Variants of a minibinder against a YCII-related domain-containing protein

Target, a YCII-related domain-containing protein from Propionibacteriales (possibly a single domain of it): MAEWVYLLHPPRENFIATLSESEREVFGRHAQYQAELLEAGTLLLSGPTFGPENTGICVFTADDEAAARAVMEADPAVSSGVMRGDLRLMGVLRGR

Starting binder, 69 residues: SREKRRLLRIVRRLARRMVRLGRRSAKLSKRAAASGDDPRDVARAERVFKQLERTIDAKFAYLNKYRNA

Predicted starting complex, target first:
Amino acid sequence: MAEWVYLLHPPRENFIATLSESEREVFGRHAQYQAELLEAGTLLLSGPTFGPENTGICVFTADDEAAARAVMEADPAVSSGVMRGDLRLMGVLRGR
Amino acid sequence: SREKRRLLRIVRRLARRMVRLGRRSAKLSKRAAASGDDPRDVARAERVFKQLERTIDAKFAYLNKYRNA
Repeated sequence: MAEWVYLLHPPRENFIATLSESEREVFGRHAQYQAELLEAGTLLLSGPTFGPENTGICVFTADDEAAARAVMEADPAVSSGVMRGDLRLMGVLRGR
Repeated sequence: SREKRRLLRIVRRLARRMVRLGRRSAKLSKRAAASGDDPRDVARAERVFKQLERTIDAKFAYLNKYRNA
């Protein structure tokens, strides 16, 4: 069991101001997925960052890289192709 | 600034609502699937999912205002 992070990179500049109907639906599915991860105890922390770009962060646990990648790839934001997923192994030095 | 702090408070409130609606929407979708897509369960899940979509739209609109303030 290790901690991992996946980043969700927006596909274009000004993404949050120009969402299509289908992209909005994907974010709804993403919100559902994140809630399921939280309920399962897999999700430790998630949220958007509030800067010029809206890069999302999801910190979670998985046994190995294959399992961690499966978690990221099951996210509708990634599987739909709307956002680019970017997986990293994370060393948690400080937490609550 | 005062305007940025105000907008951030609104965005954070909408984000919390989005999390609550995401949880409720996920539970209703699971219930509908378990029932073999019973029409009443599906309708309820769809109604809450539309609430979630509206909350996402509102959050992004205020986030955009915050970014441009």

The site spans a helical stretch of the target from Arg24 to Glu39, together with a largely nonpolar patch that includes Ile16, Leu19, Pro48 and Phe50. The binder meets it with two helices. All structures and binding effects described here come from computation, not from measurement. Each design is made from the best design so far, initially the starting binder.

1. S25Y replaces binder Ser25 in helix 1, which rests against target Gln32 and hydrogen-bonds to it. With S25Y, the binder is predicted to bind much less tightly than the starting design. No reliable bound structure emerges, possibly because the ring has no room where serine sits.

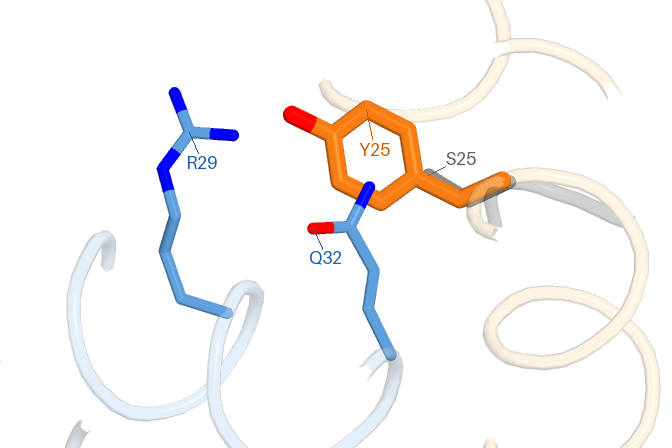
S25Y laid onto the earlier design's pose, with the old side chain gray, the new one orange, and target Arg29 and Gln32 blue. Each close-up shows one of several predicted models, with close polar atoms joined by dashes; only those that persist from model to model count as bonds in the text.

2. N64E replaces binder Asn64 in helix 2, which only grazes target Ile16 and Ala17. Computed binding strength seems level with the best design so far, and the replacement is not kept. Glu64 brushes target Phe50. Elsewhere, binder Arg23 gains a salt bridge to target Glu39, while binder Arg67 loses its hydrogen bond to the backbone of target Pro52. These and other shifts may offset one another.

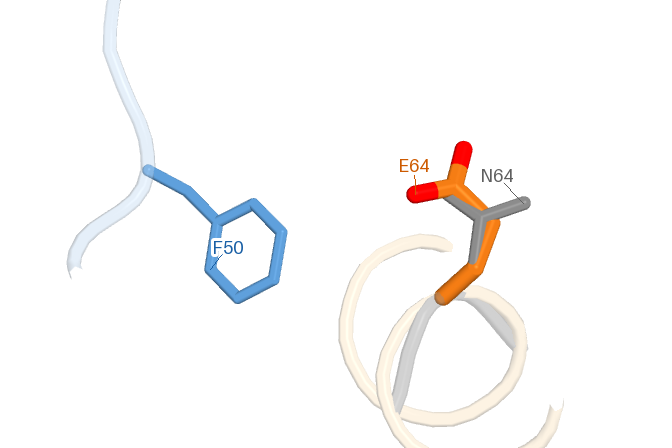
N64E near target Phe50, with the old binder laid onto the new pose.

3. F49L replaces binder Phe49 in helix 2, whose ring lies across target Glu25, Gly28, Arg29 and Gln32. The variant is expected to bind far less tightly than the best design so far. It cannot be placed on the target with confidence. Leucine probably covers the surface around target Gly28 less well than a flat ring.

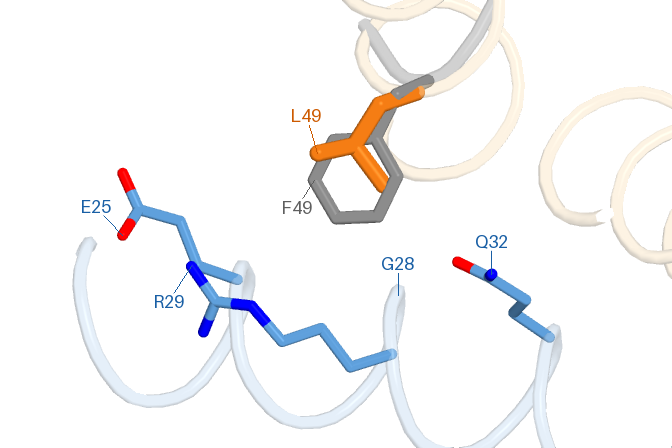
F49L with target Glu25, Gly28, Arg29 and Gln32.

4. F49R exchanges the same ring, over target Gly28 and its neighbors, for a long, positive side chain. Modelling suggests much poorer binding, with no dependable pose. Arginine could in principle pair with target Glu25, but the lost ring and the nearby charge of target Arg29 may matter more.

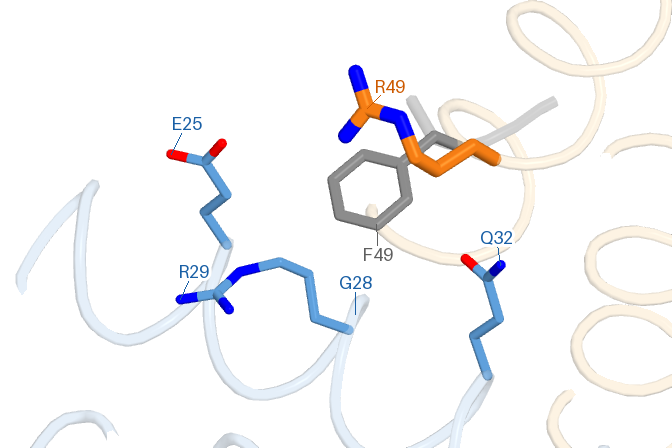
F49R with target Glu25, Gly28, Arg29 and Gln32.

5. K27R replaces binder Lys27 in helix 1, which scarcely reaches target Glu39. With K27R, the modelled binder appears to bind about as tightly, and lysine stays. Arg27 makes no lasting target contact, which suggests a peripheral position.

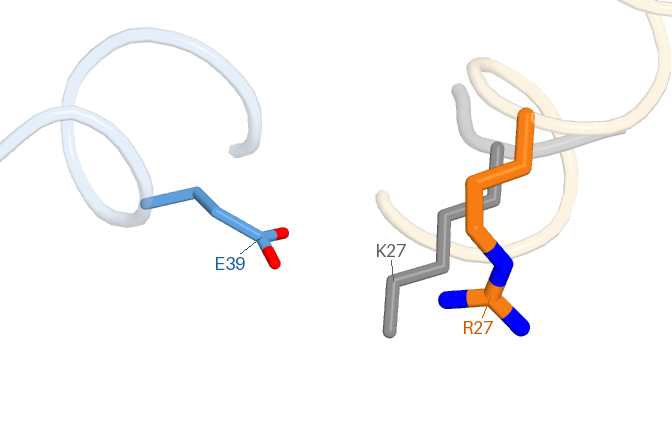
K27R with target Glu39.

6. K30R replaces binder Lys30 in helix 1, which lies against target Glu36. Predicted binding strength is level with the best design so far, still the starting binder. Arg30 forms a salt bridge with target Glu36, but binder Leu8, Leu63 and Arg67 lose interactions with target Phe50, Ile16 and Pro52, respectively. The gain and losses may cancel.

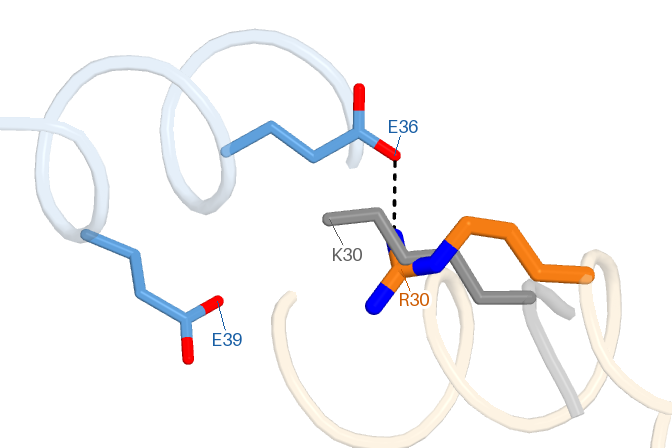
K30R with target Glu36 and Glu39.

7. F49Y adds a hydroxyl to binder Phe49, the ring covering target Glu25, Gly28, Arg29 and Gln32. The variant is computed to bind far less tightly than the best design so far. It has no trustworthy pose, so contacts cannot explain the loss. The hydroxyl may lack suitably placed partners in this sequence.

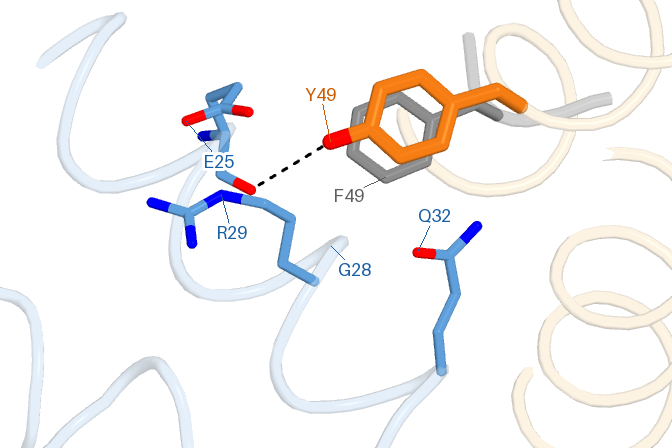
F49Y with target Glu25, Gly28, Arg29 and Gln32.

8. L63M replaces binder Leu63 in helix 2, which touches target Ile16 and Phe50. Modelling suggests much better binding, and L63M is carried forward. Met63 keeps those contacts and also reaches target Pro48. Its longer, unbranched side chain probably extends further into this nonpolar patch.

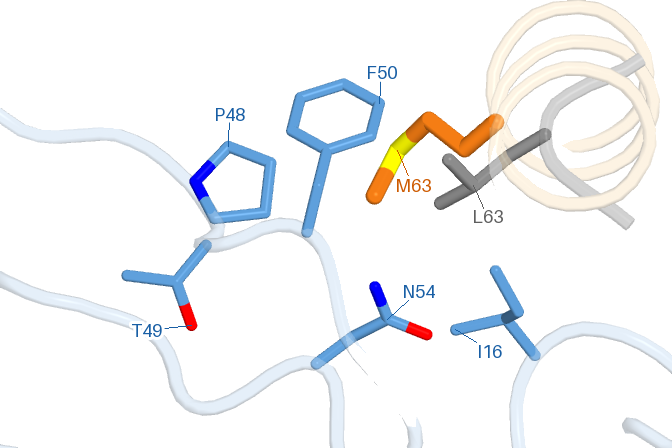
L63M with target Ile16, Pro48, Thr49, Phe50 and Asn54.

9. M63F replaces the new methionine, which sits among target Ile16, Pro48 and Phe50. With M63F, the binder is predicted to bind much less tightly than the L63M design. Phe63 retains target Ile16 and Phe50 but misses Pro48, and binder Arg67 loses a hydrogen bond to target Asn14. Flexible reach seems to count for more here than nonpolar bulk.

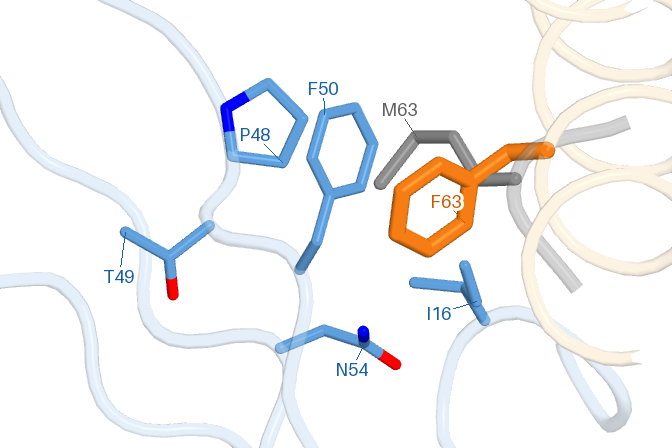
M63F with target Ile16, Pro48, Thr49, Phe50 and Asn54.

10. K30Y replaces binder Lys30, which in the L63M design forms a salt bridge with target Glu36. Computed binding strength is far lower than for the best design so far, and the placement becomes uncertain. Since arginine is tolerated in design 6, the lost positive charge is a plausible cause, although the ring may also fit badly.

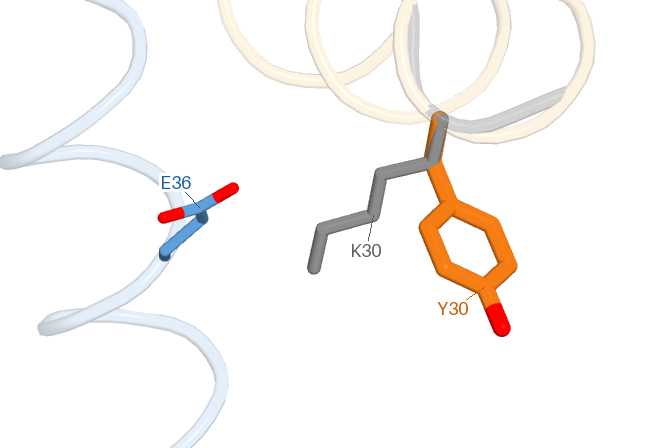
K30Y laid onto the earlier design's pose, beside target Glu36.

11. S25Y, now in the L63M design, again removes the serine that touches and hydrogen-bonds to target Gln32. The variant is expected to bind far less tightly than the best design so far. Once more no reliable complex results, supporting the inference that binder position 25 has little room.

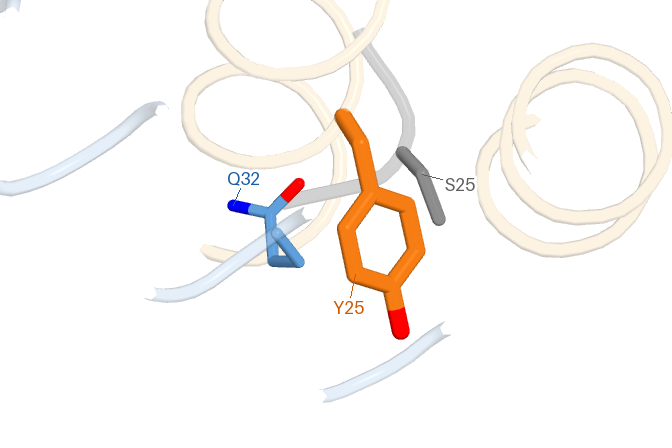
S25Y with target Gln32.

12. E53L replaces binder Glu53 in helix 2, which leans on target Arg24. Modelling suggests better binding, and E53L joins L63M in the best design so far. Leu53 contacts target Glu25 as well as Arg24. It probably suits the aliphatic stems of these residues, and it removes a negative charge near target Glu25.

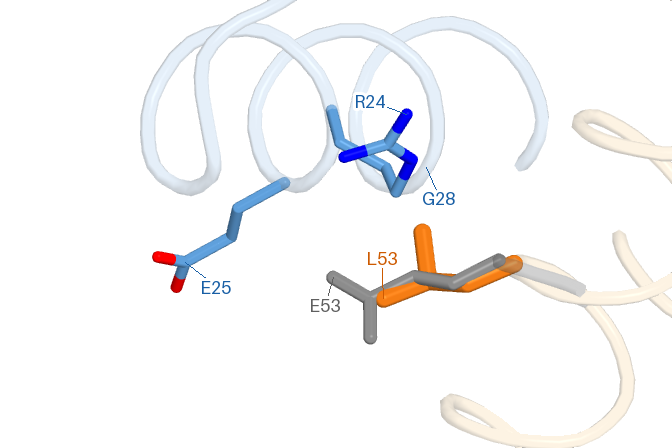
E53L with target Arg24, Glu25 and Gly28.

13. A26L/K30Y/Y66V alters both binder helices. In helix 1, Ala26 touches target Gln32 and Glu36, and Lys30 pairs with target Glu36; in helix 2, Tyr66 rests on target Phe50. With these replacements, the binder is predicted to bind much less tightly, and no convincing pose is found. K30Y alone has a similar effect in design 10 and could suffice, so the other replacements cannot be judged.

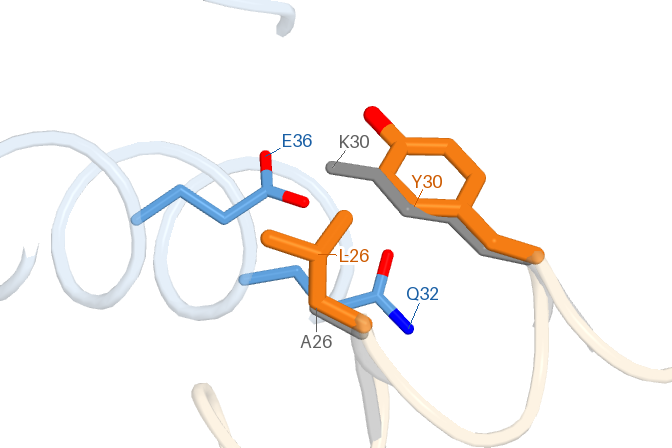
K30Y and A26L laid onto the earlier design's pose, with target Gln32 and Glu36.

14. L8V/S29E/F49Y replaces binder Leu8 and Ser29 in helix 1, along with Phe49. Leu8 touches target Phe50, Ser29 hydrogen-bonds to target Gln32, and Phe49 covers target Gly28 and its neighbors. Predicted binding strength is higher than for the best design so far, and all three replacements are kept. Val8 still touches target Phe50. Glu29 keeps the hydrogen bond and adds a salt bridge to target Arg29. Tyr49 preserves the ring's packing and hydrogen-bonds to target Arg29 and to the side chain and backbone of target Glu25. Binder Val11, Met18 and Met63 also gain contacts with target Phe50, Ala31 and Asn54, respectively. The contrast with design 7 suggests that tyrosine depends on its surroundings, perhaps on Glu29 holding target Arg29 in place, but no single replacement can be credited.

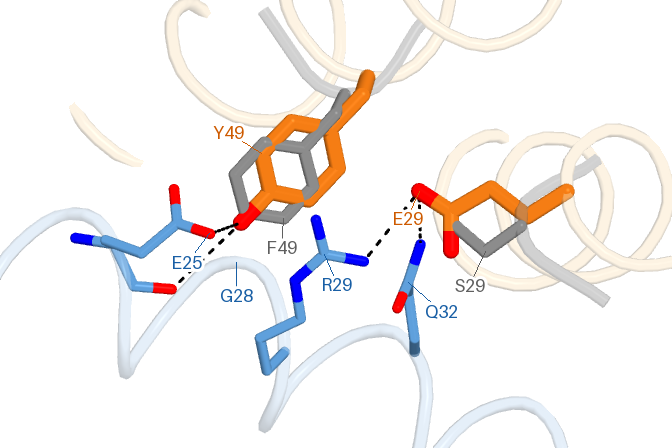
F49Y and S29E with target Glu25, Gly28, Arg29 and Gln32.

15. F60G removes the side chain of binder Phe60 in helix 2, which nestles against target Ile16, Leu19 and Phe27. The variant is computed to bind far less tightly than the best design so far. Gly60 holds no stable contact and the binder shifts, costing Tyr49 its hydrogen bond to target Arg29 and its packing against target Gln32. The ring likely anchors the pose, and glycine may also weaken the helix.

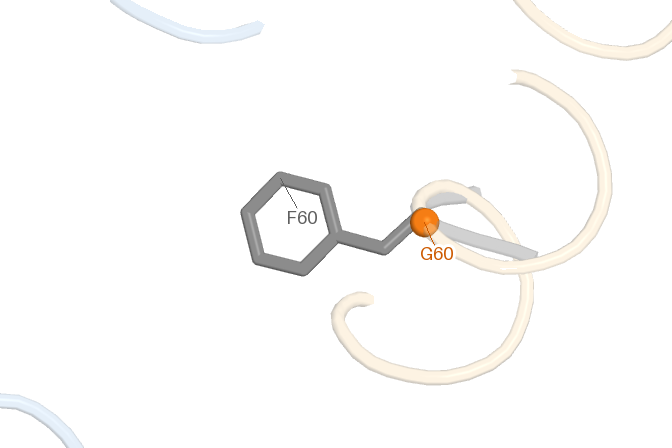
F60G with the old binder laid onto the new pose and no target residue close enough to draw.

16. M18S replaces binder Met18 in helix 1, which touches target Ala31. Modelling suggests essentially unchanged binding, and methionine stays. Ser18 has no persistent target contact, so the contact with Ala31 probably contributes little.

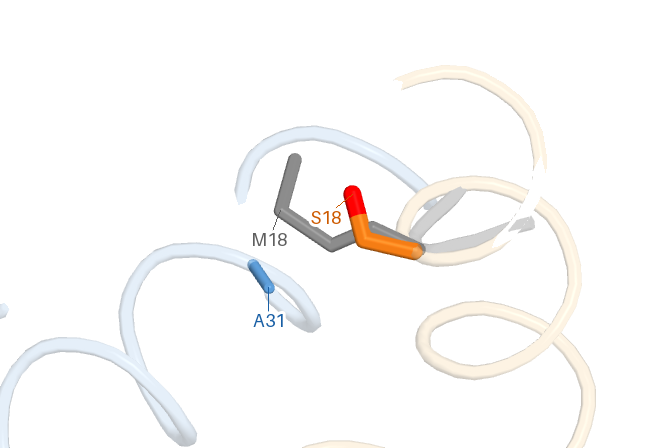
M18S with target Ala31.

17. Y49K/I56Q/N64L alters binder helix 2, where Tyr49 covers target Gly28 and hydrogen-bonds to target Glu25 and Arg29, Ile56 lies against target Phe27, and Asn64 skims target Ile16 and Ala17. With these replacements, the binder is predicted to bind less tightly. Lys49 forms a salt bridge with target Glu25, Gln56 keeps its packing and hydrogen-bonds to the backbone of target Arg24 and Gly28, and Leu64 settles against target Ile16 and Ala17. These gains may not repay the loss of the tyrosine's interactions, though the individual effects cannot be separated.

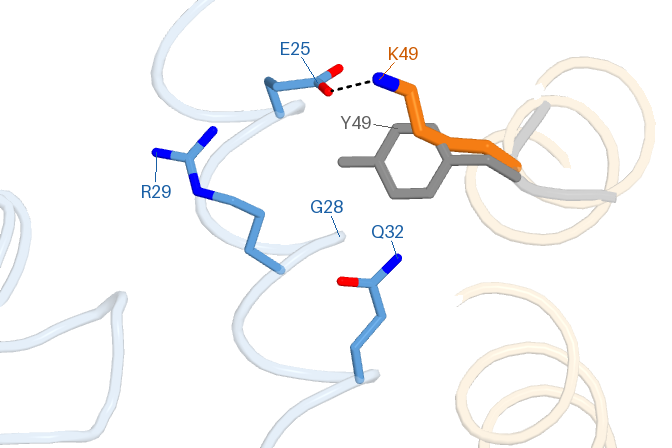
Y49K with target Glu25, Gly28, Arg29 and Gln32.

The best design overall is design 14, which carries L8V/S29E/F49Y/E53L/L63M. It is predicted to bind far more tightly than the starting binder, and its interface is modelled with confidence.

Final sequence: SREKRRLVRIVRRLARRMVRLGRRSAKLEKRAAASGDDPRDVARAERVYKQLLRTIDAKFAYMNKYRNA

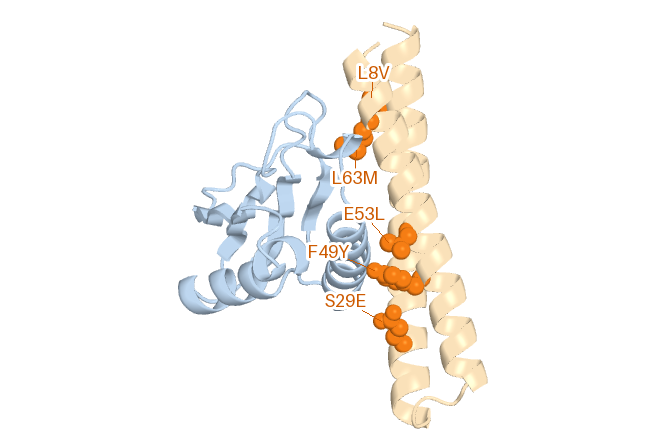
The whole final complex, with the target pale blue, the binder pale orange and the side chains that differ from the start as orange spheres.

Against this target, the predictions favor a binder that packs mainly through helix 2. They favor a large nonpolar side chain at binder position 60, here phenylalanine against target Ile16, Leu19 and Phe27, and methionine over leucine or phenylalanine at 63, where it reaches target Pro48. Leucine is preferred to glutamate at 53. Position 49 appears to need an aromatic ring over target Gly28: phenylalanine in the starting context, or tyrosine in the combination that includes binder Glu29. Binder Leu52, Ile56 and Asp57 add contacts with the target helix, but none is varied alone.

On helix 1, the predictions favor a small residue such as serine at binder position 25, and complementary charges, with Glu29 facing target Arg29 and lysine or arginine at 30 facing target Glu36. Binder positions 18, 27 and 64 tolerate the single replacements tried. The changes predicted to be worth avoiding are tyrosine at 25 or 30, phenylalanine at 63, tyrosine at 49 on its own in the starting binder, and loss of the ring at 49 or 60.